The binder covers a largely hydrophobic patch on a bacterial MoaD/ThiS family protein, made of several β-strands and the adjoining C-terminal tail. The outcomes that follow are computer predictions of binding, based on modelled interfaces, and neither they nor the structures have been measured.

Target sequence: MKITVESLGLPTLSAVIGKRTEIALEAGTVADLVRHLTGRFGPKARQVLLDGDGNLDLTIQVMLNEEGFISRDELPRRLLKEGDHIRFMLLVGGG

Starting binder sequence: MSKSDVVDILILPYLKTHFEIRRLAKEYLKDNPDLSKKEAKKFRKIVRDFLRELRKAFLSLVLKIFRSN

This is the structural model for those sequences.
Amino acid sequence: MKITVESLGLPTLSAVIGKRTEIALEAGTVADLVRHLTGRFGPKARQVLLDGDGNLDLTIQVMLNEEGFISRDELPRRLLKEGDHIRFMLLVGGG
Amino acid sequence: MSKSDVVDILILPYLKTHFEIRRLAKEYLKDNPDLSKKEAKKFRKIVRDFLRELRKAFLSLVLKIFRSN
Repeated sequence: MKITVESLGLPTLSAVIGKRTEIALEAGTVADLVRHLTGRFGPKARQVLLDGDGNLDLTIQVMLNEEGFISRDELPRRLLKEGDHIRFMLLVGGG
Repeated sequence: MSKSDVVDILILPYLKTHFEIRRLAKEYLKDNPDLSKKEAKKFRKIVRDFLRELRKAFLSLVLKIFRSN
């Protein structure tokens, strides 16, 4: 399936994967997409997206389409669909 | 200008505001060491709750921008 990936306020990520990029991915979750991106685009993508434990960094918010922001707990459960638009946005963690 | 460009422009001012509020709150506690433990705890909670509401408002604005016609 094809997933559109976009970054907001993350120039170091945009430099690696592009501001808006289509990603071919097998059926999977949003967490699977994150793992795919860090595997495919290497250590710079990992440094922006992941913390030291390999989890999504607390400063990164994930938006699915125009529906809302996905919590960190939802990432491994939220299934992707053909044409989904995932945005990674820099923001401080929950407070 | 795209919706994503508008949001990119707003993220940095939001982050600056967030950290400035945290800095000012920390300075207030430092400048007022005579506050009781209870008073200081209440102040920290008020600041934390305000920052949480500010974040929620910013995220709501971002959604409105992407949903706008």

Two binder helices meet the target. Helix 1 runs from target L8 and M89 to V92 in the tail, while helix 2 covers target Q61, M63, F69 and L91. Each mutant is compared with the parent sequence, meaning the best design so far. Mutations always refer to the binder, and target residues are marked as such.

The L15N/L59M mutant is favored by the calculation. On helix 1, L15 made only nonpolar contacts, with target L90 and V92; asparagine stays against V92 and hydrogen-bonds to its backbone. On helix 2, the longer, flexible methionine keeps leucine's contacts with target F69 and L91 and also reaches Q61. Either change could explain the gain, and both enter the parent sequence.

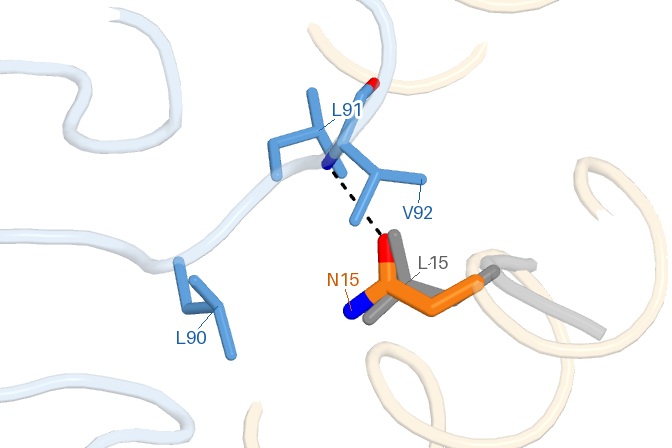
L15N beside target L90, L91 and V92, with the old side chain in gray, the new one in orange and target residues in blue. In every panel, a dashed line is a polar contact in that particular model; the discussion ignores those that don't recur across predictions.

The calculation strongly disfavors N15Y/R55Q, for which no reliable binding arrangement emerges. Tyrosine replaces the small amide that bonded to the backbone of target V92. Glutamine is probably too short to replace R55, which hydrogen-bonded to target Q61 and V92 and lay along the tail. Both are dropped.

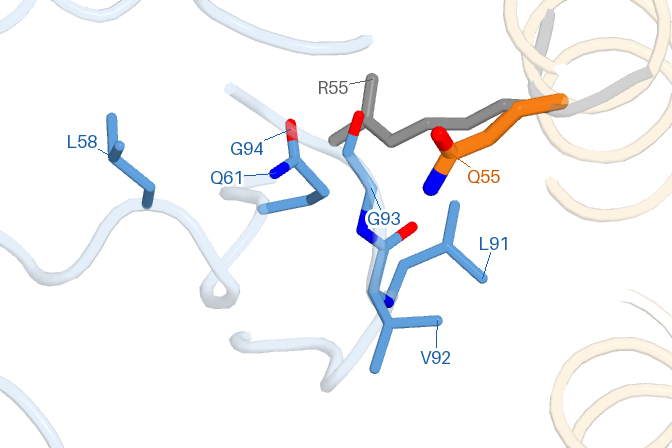
R55Q laid onto the parent pose, near target Q61 and L91 to G94.

L12F/K26R leaves the prediction essentially unchanged. Neither helix 1 position touches the target consistently, before or after mutation, which probably explains the indifference. The parent sequence stays.

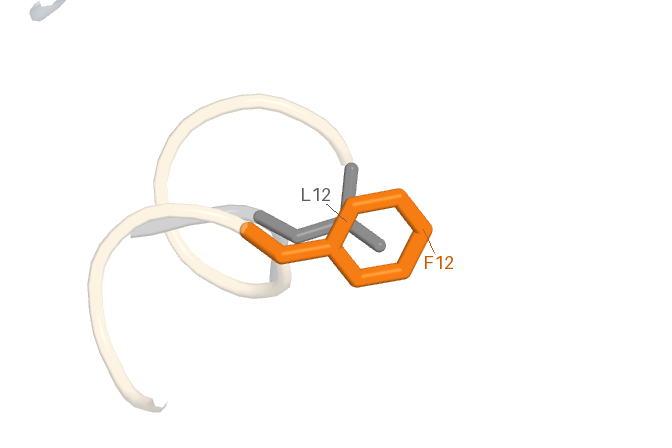
L12F, with no target residue near enough to draw.

I11L/M59L is disfavored. I11 fitted against target L8, G9 and M89, and leucine, with the same atoms branched differently, misses M89. Restoring leucine at 59 gives up target Q61. Binder S4 and F66 gain contacts while others are lost, and on balance the parent sequence is preferred.

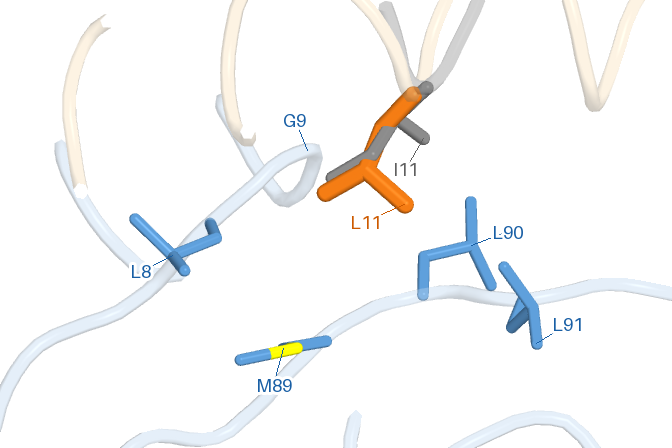
I11L among target L8, G9, M89, L90 and L91.

R67Y/N69H, at the binder's C-terminal end, is also disfavored. R67 hydrogen-bonded to the backbone of target E66 and E67, whereas tyrosine bonds to the backbone of target N65 and leans against N65 and E66. Position 69 has no persistent contact in either form. Losing a positive charge beside two glutamates may be the cost.

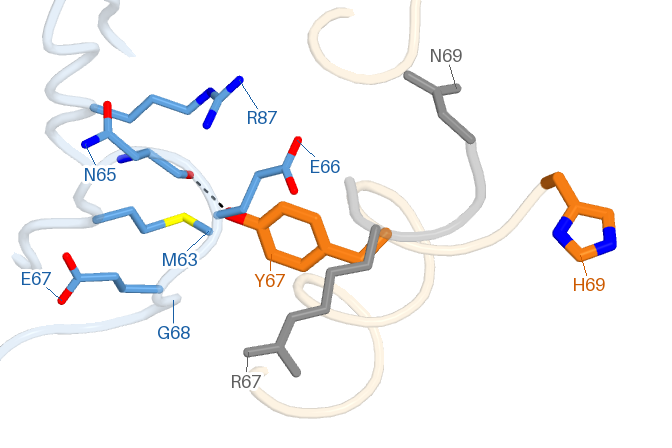
R67Y and N69H, with target N65 to G68, M63 and R87.

With N15W/F66H, the mutant is strongly disfavored and cannot be placed on the target with confidence. Tryptophan, like tyrosine earlier, puts a large ring where asparagine bonded to the tail backbone. Histidine is more polar than F66, which rested on target L8, M63 and R87. Either could be responsible.

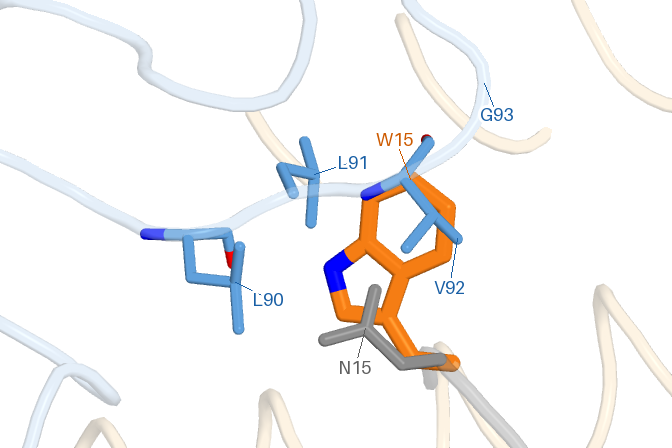
N15W superimposed on the parent pose, beside target L90 to G93.

The calculation is about indifferent to L63T/F66Y. L63 touched target M63, G68 and F69, and the smaller threonine retains only G68. Tyrosine preserves all three partners of F66. This end of helix 2 apparently tolerates some lost packing, but with no gain the parent sequence stands.

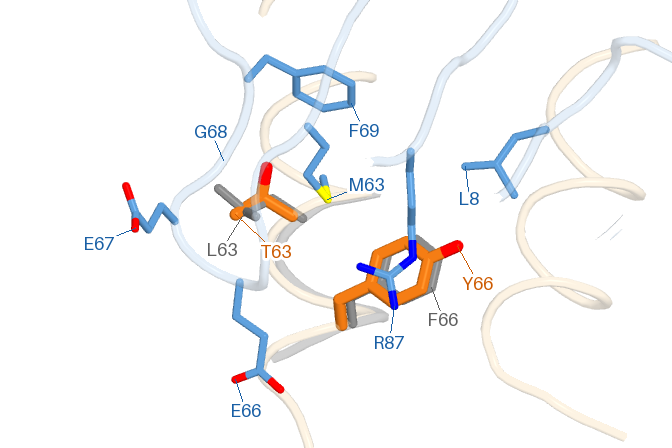
F66Y and L63T facing target L8, M63, E66 to F69 and R87.

Y14R/R22N is favored by the calculation. Y14 lay against target L91; arginine keeps that contact and adds a hydrogen bond to the backbone of target V92. Its long aliphatic stem and polar tip suit a segment offering both a hydrophobic side chain and exposed backbone. Position 22 makes no lasting contact either way, so R14 is the likelier, though untested, source of the gain. Nearby, binder H18 picks up target G93 as binder R55 releases it. Both mutations join L15N/L59M in the parent sequence.

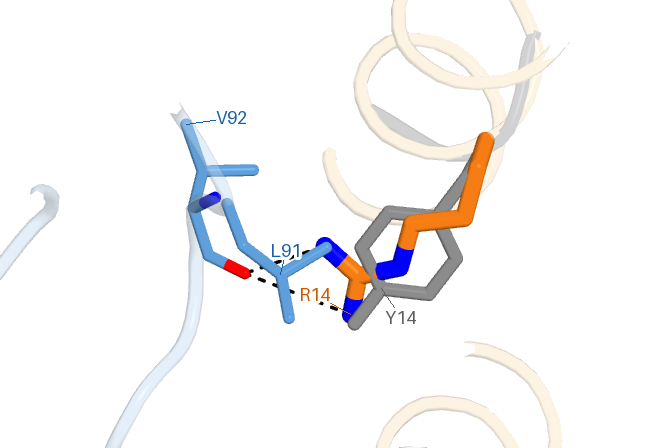
Y14R next to target L91 and V92.

Although chemically conservative, I11L/R14K is strongly disfavored and yields no dependable model of the complex. Leucine at 11 missed target M89 before. Lysine keeps the charge of R14 but is shorter, and may not reproduce its bond to the backbone of target V92.

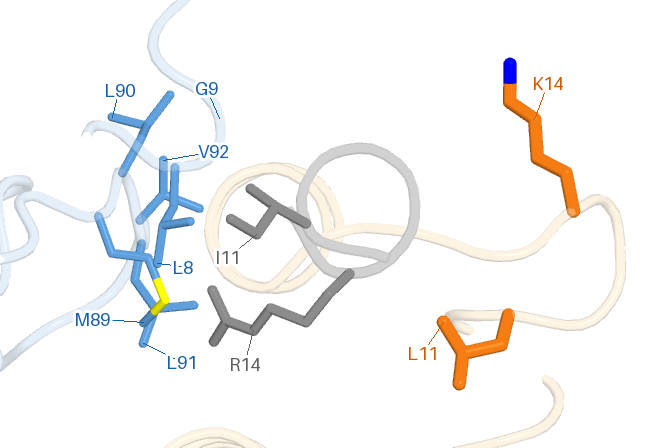
I11L and R14K overlaid on the parent pose, with target L8, G9 and M89 to V92.

F19R/K26R is heavily disfavored, with no trustworthy placement of the binder. F19 covered target V92, while K26 was away from the interface. Since K26R was tolerated in an earlier pair, suspicion falls on exchanging a hydrophobic ring for a charge beside the valine.

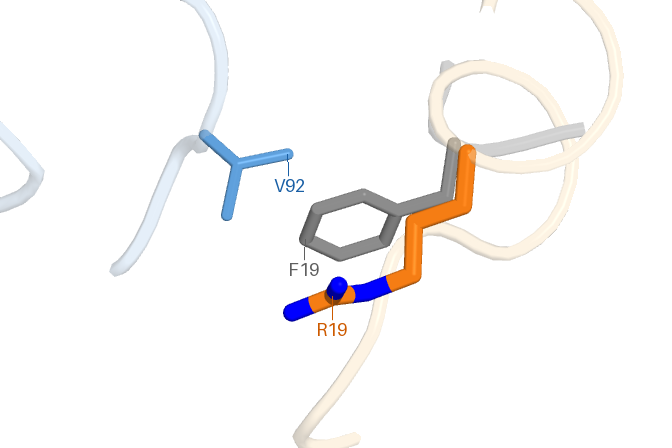
F19R laid onto the parent pose, beside target V92.

The calculation also strongly disfavors I11V/L12F and settles on no convincing complex. Valine is one carbon smaller than isoleucine and may underfill the space between target L8, G9 and M89. L12F, outside the interface and previously tolerated, is the less likely cause.

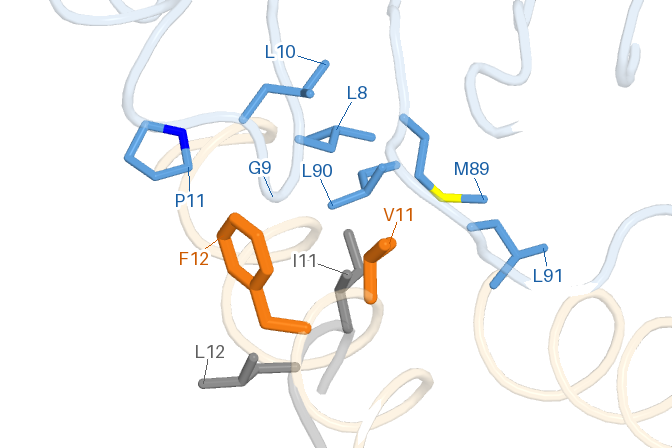
I11V and L12F on the parent pose, near target L8 to P11 and M89 to L91.

I11V/R55K is strongly disfavored, and the binder shifts on the target. I11 had touched target L8, G9 and M89, and R55 had bonded to target Q61 while lying against L91 and G94. Neither replacement holds any consistent contact, suggesting that shortening a central side chain on each helix unseats the binder.

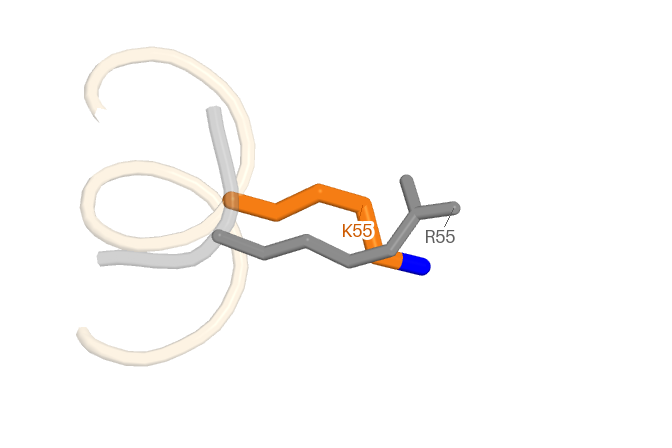
R55K with the old binder laid onto the new pose and no target residue close enough to draw.

For I11V/K41R, the verdict is again strongly unfavorable, and the binder's position is uncertain. K41, on helix 2, had no regular target contact, and arginine conserves its charge. Three different pairings now point to valine fitting poorly against target L8 and M89, although it is never tested alone.

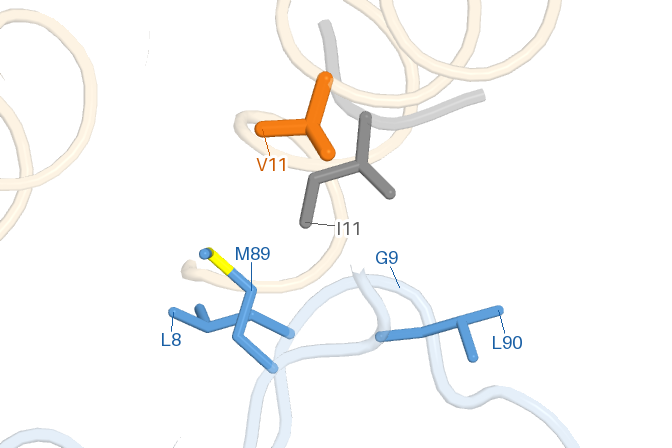
I11V superimposed on the parent pose, with target L8, G9, M89 and L90.

F19R/S60K is sharply disfavored and gives no credible bound structure. S60 did not engage the target, so losing the ring over target V92 is again the simplest explanation.

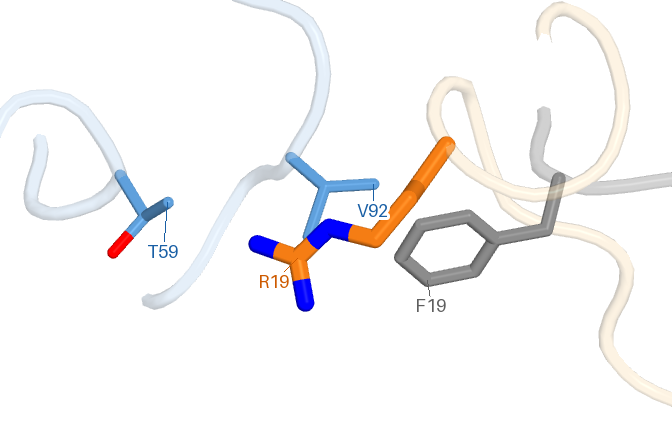
F19R overlaid on the parent pose, with target T59 and V92.

The calculation strongly disfavors R55K/K64A, leaving the binding mode unresolved. K64 was outside the interface, which directs attention to R55. Lysine conserves its charge but lacks the broad guanidinium group, so reach and hydrogen-bond geometry probably matter in spanning target Q61 and the tail.

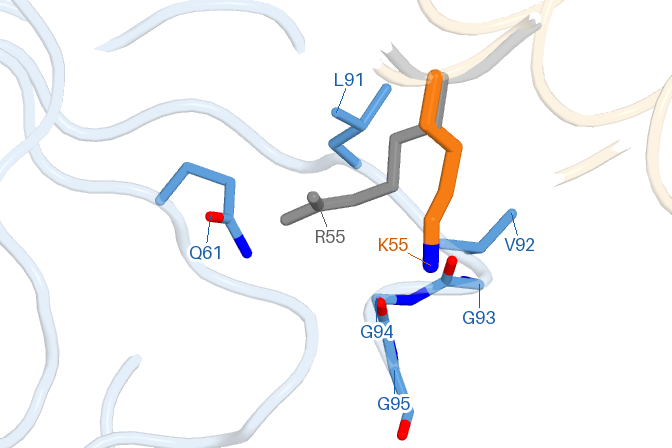
R55K on the parent pose, beside target Q61 and L91 to G95.

R14L/L63M is strongly disfavored as well. Leucine at 14 only grazes target L91 and cannot make arginine's hydrogen bond to the V92 backbone. Binder R55 also loses its bond to target Q61. Methionine at 63 keeps leucine's partners and adds target E66, so the damage seems to lie mainly around position 14.

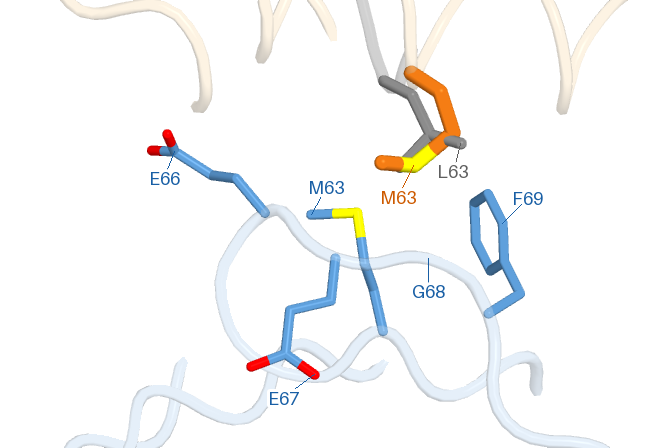
L63M against target M63 and E66 to F69.

V7I/F66Y is disfavored by the calculation. On helix 1, isoleucine touches target L8 just as valine did. Tyrosine at 66 keeps target M63 and R87 but loses L8, and binder V62 loses target M63. Because Y66 retained L8 in its earlier, neutral pairing, the penalty may depend on its neighbors, including the larger I7.

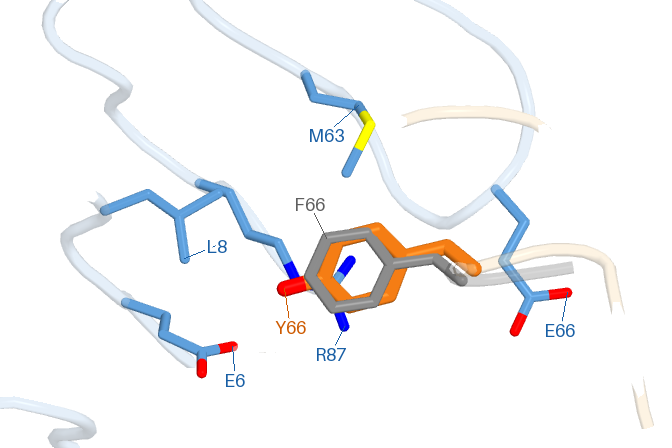
F66Y among target E6, L8, M63, E66 and R87.

L63M/F66W is strongly disfavored. Methionine preserves the contacts of L63, while tryptophan keeps target M63 and R87 but trades L8 for E66. Binder V7 also loses target L8, and binder V62 loses target M63 and M89. The larger ring may pry the helices off the hydrophobic patch, although L63M appears only in disfavored mutants and could contribute.

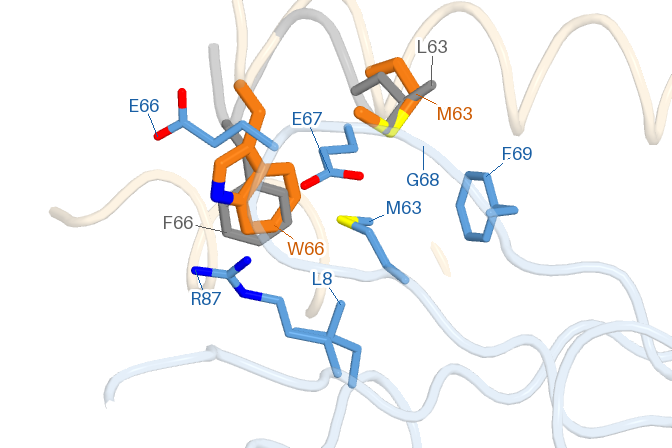
F66W and L63M beside target L8, M63, E66 to F69 and R87.

The best design overall is Y14R/L15N/R22N/L59M. The calculation strongly favors it over the starting binder and models its interface with confidence.

Final binder sequence: MSKSDVVDILILPRNKTHFEINRLAKEYLKDNPDLSKKEAKKFRKIVRDFLRELRKAFMSLVLKIFRSN

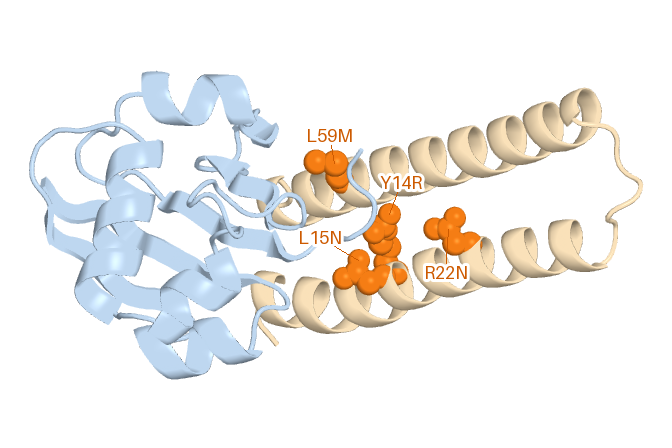
The final complex, with the target in pale blue, the binder in pale orange and the side chains changed from the start as orange spheres.

Against this target, the predictions favor a closely fitted hydrophobic center bordered by hydrogen bonds to the tail, though paired mutations leave each residue's share an inference. The center calls for isoleucine at binder position 11, against target L8 and M89, and phenylalanine at 19 and 66, over target V92 and the L8/M63 patch respectively. M59 suits target F69 and L91, flanked by binder F58 and V62, which are never varied. Along the tail, the preferred binder residues are R14 and N15, bonding to the backbone of target V92 and, for N15, also L90, with R55 bridging target Q61 and the tail. Binder R67 is worth keeping beside target E66 and E67, whereas position 63 can accept a smaller residue.

The predictions argue against large rings at 15, a charge at 19, histidine or tryptophan at 66 and leucine at 14. They also warn against seemingly mild exchanges: leucine or valine for I11, lysine for R14, and lysine or glutamine for R55.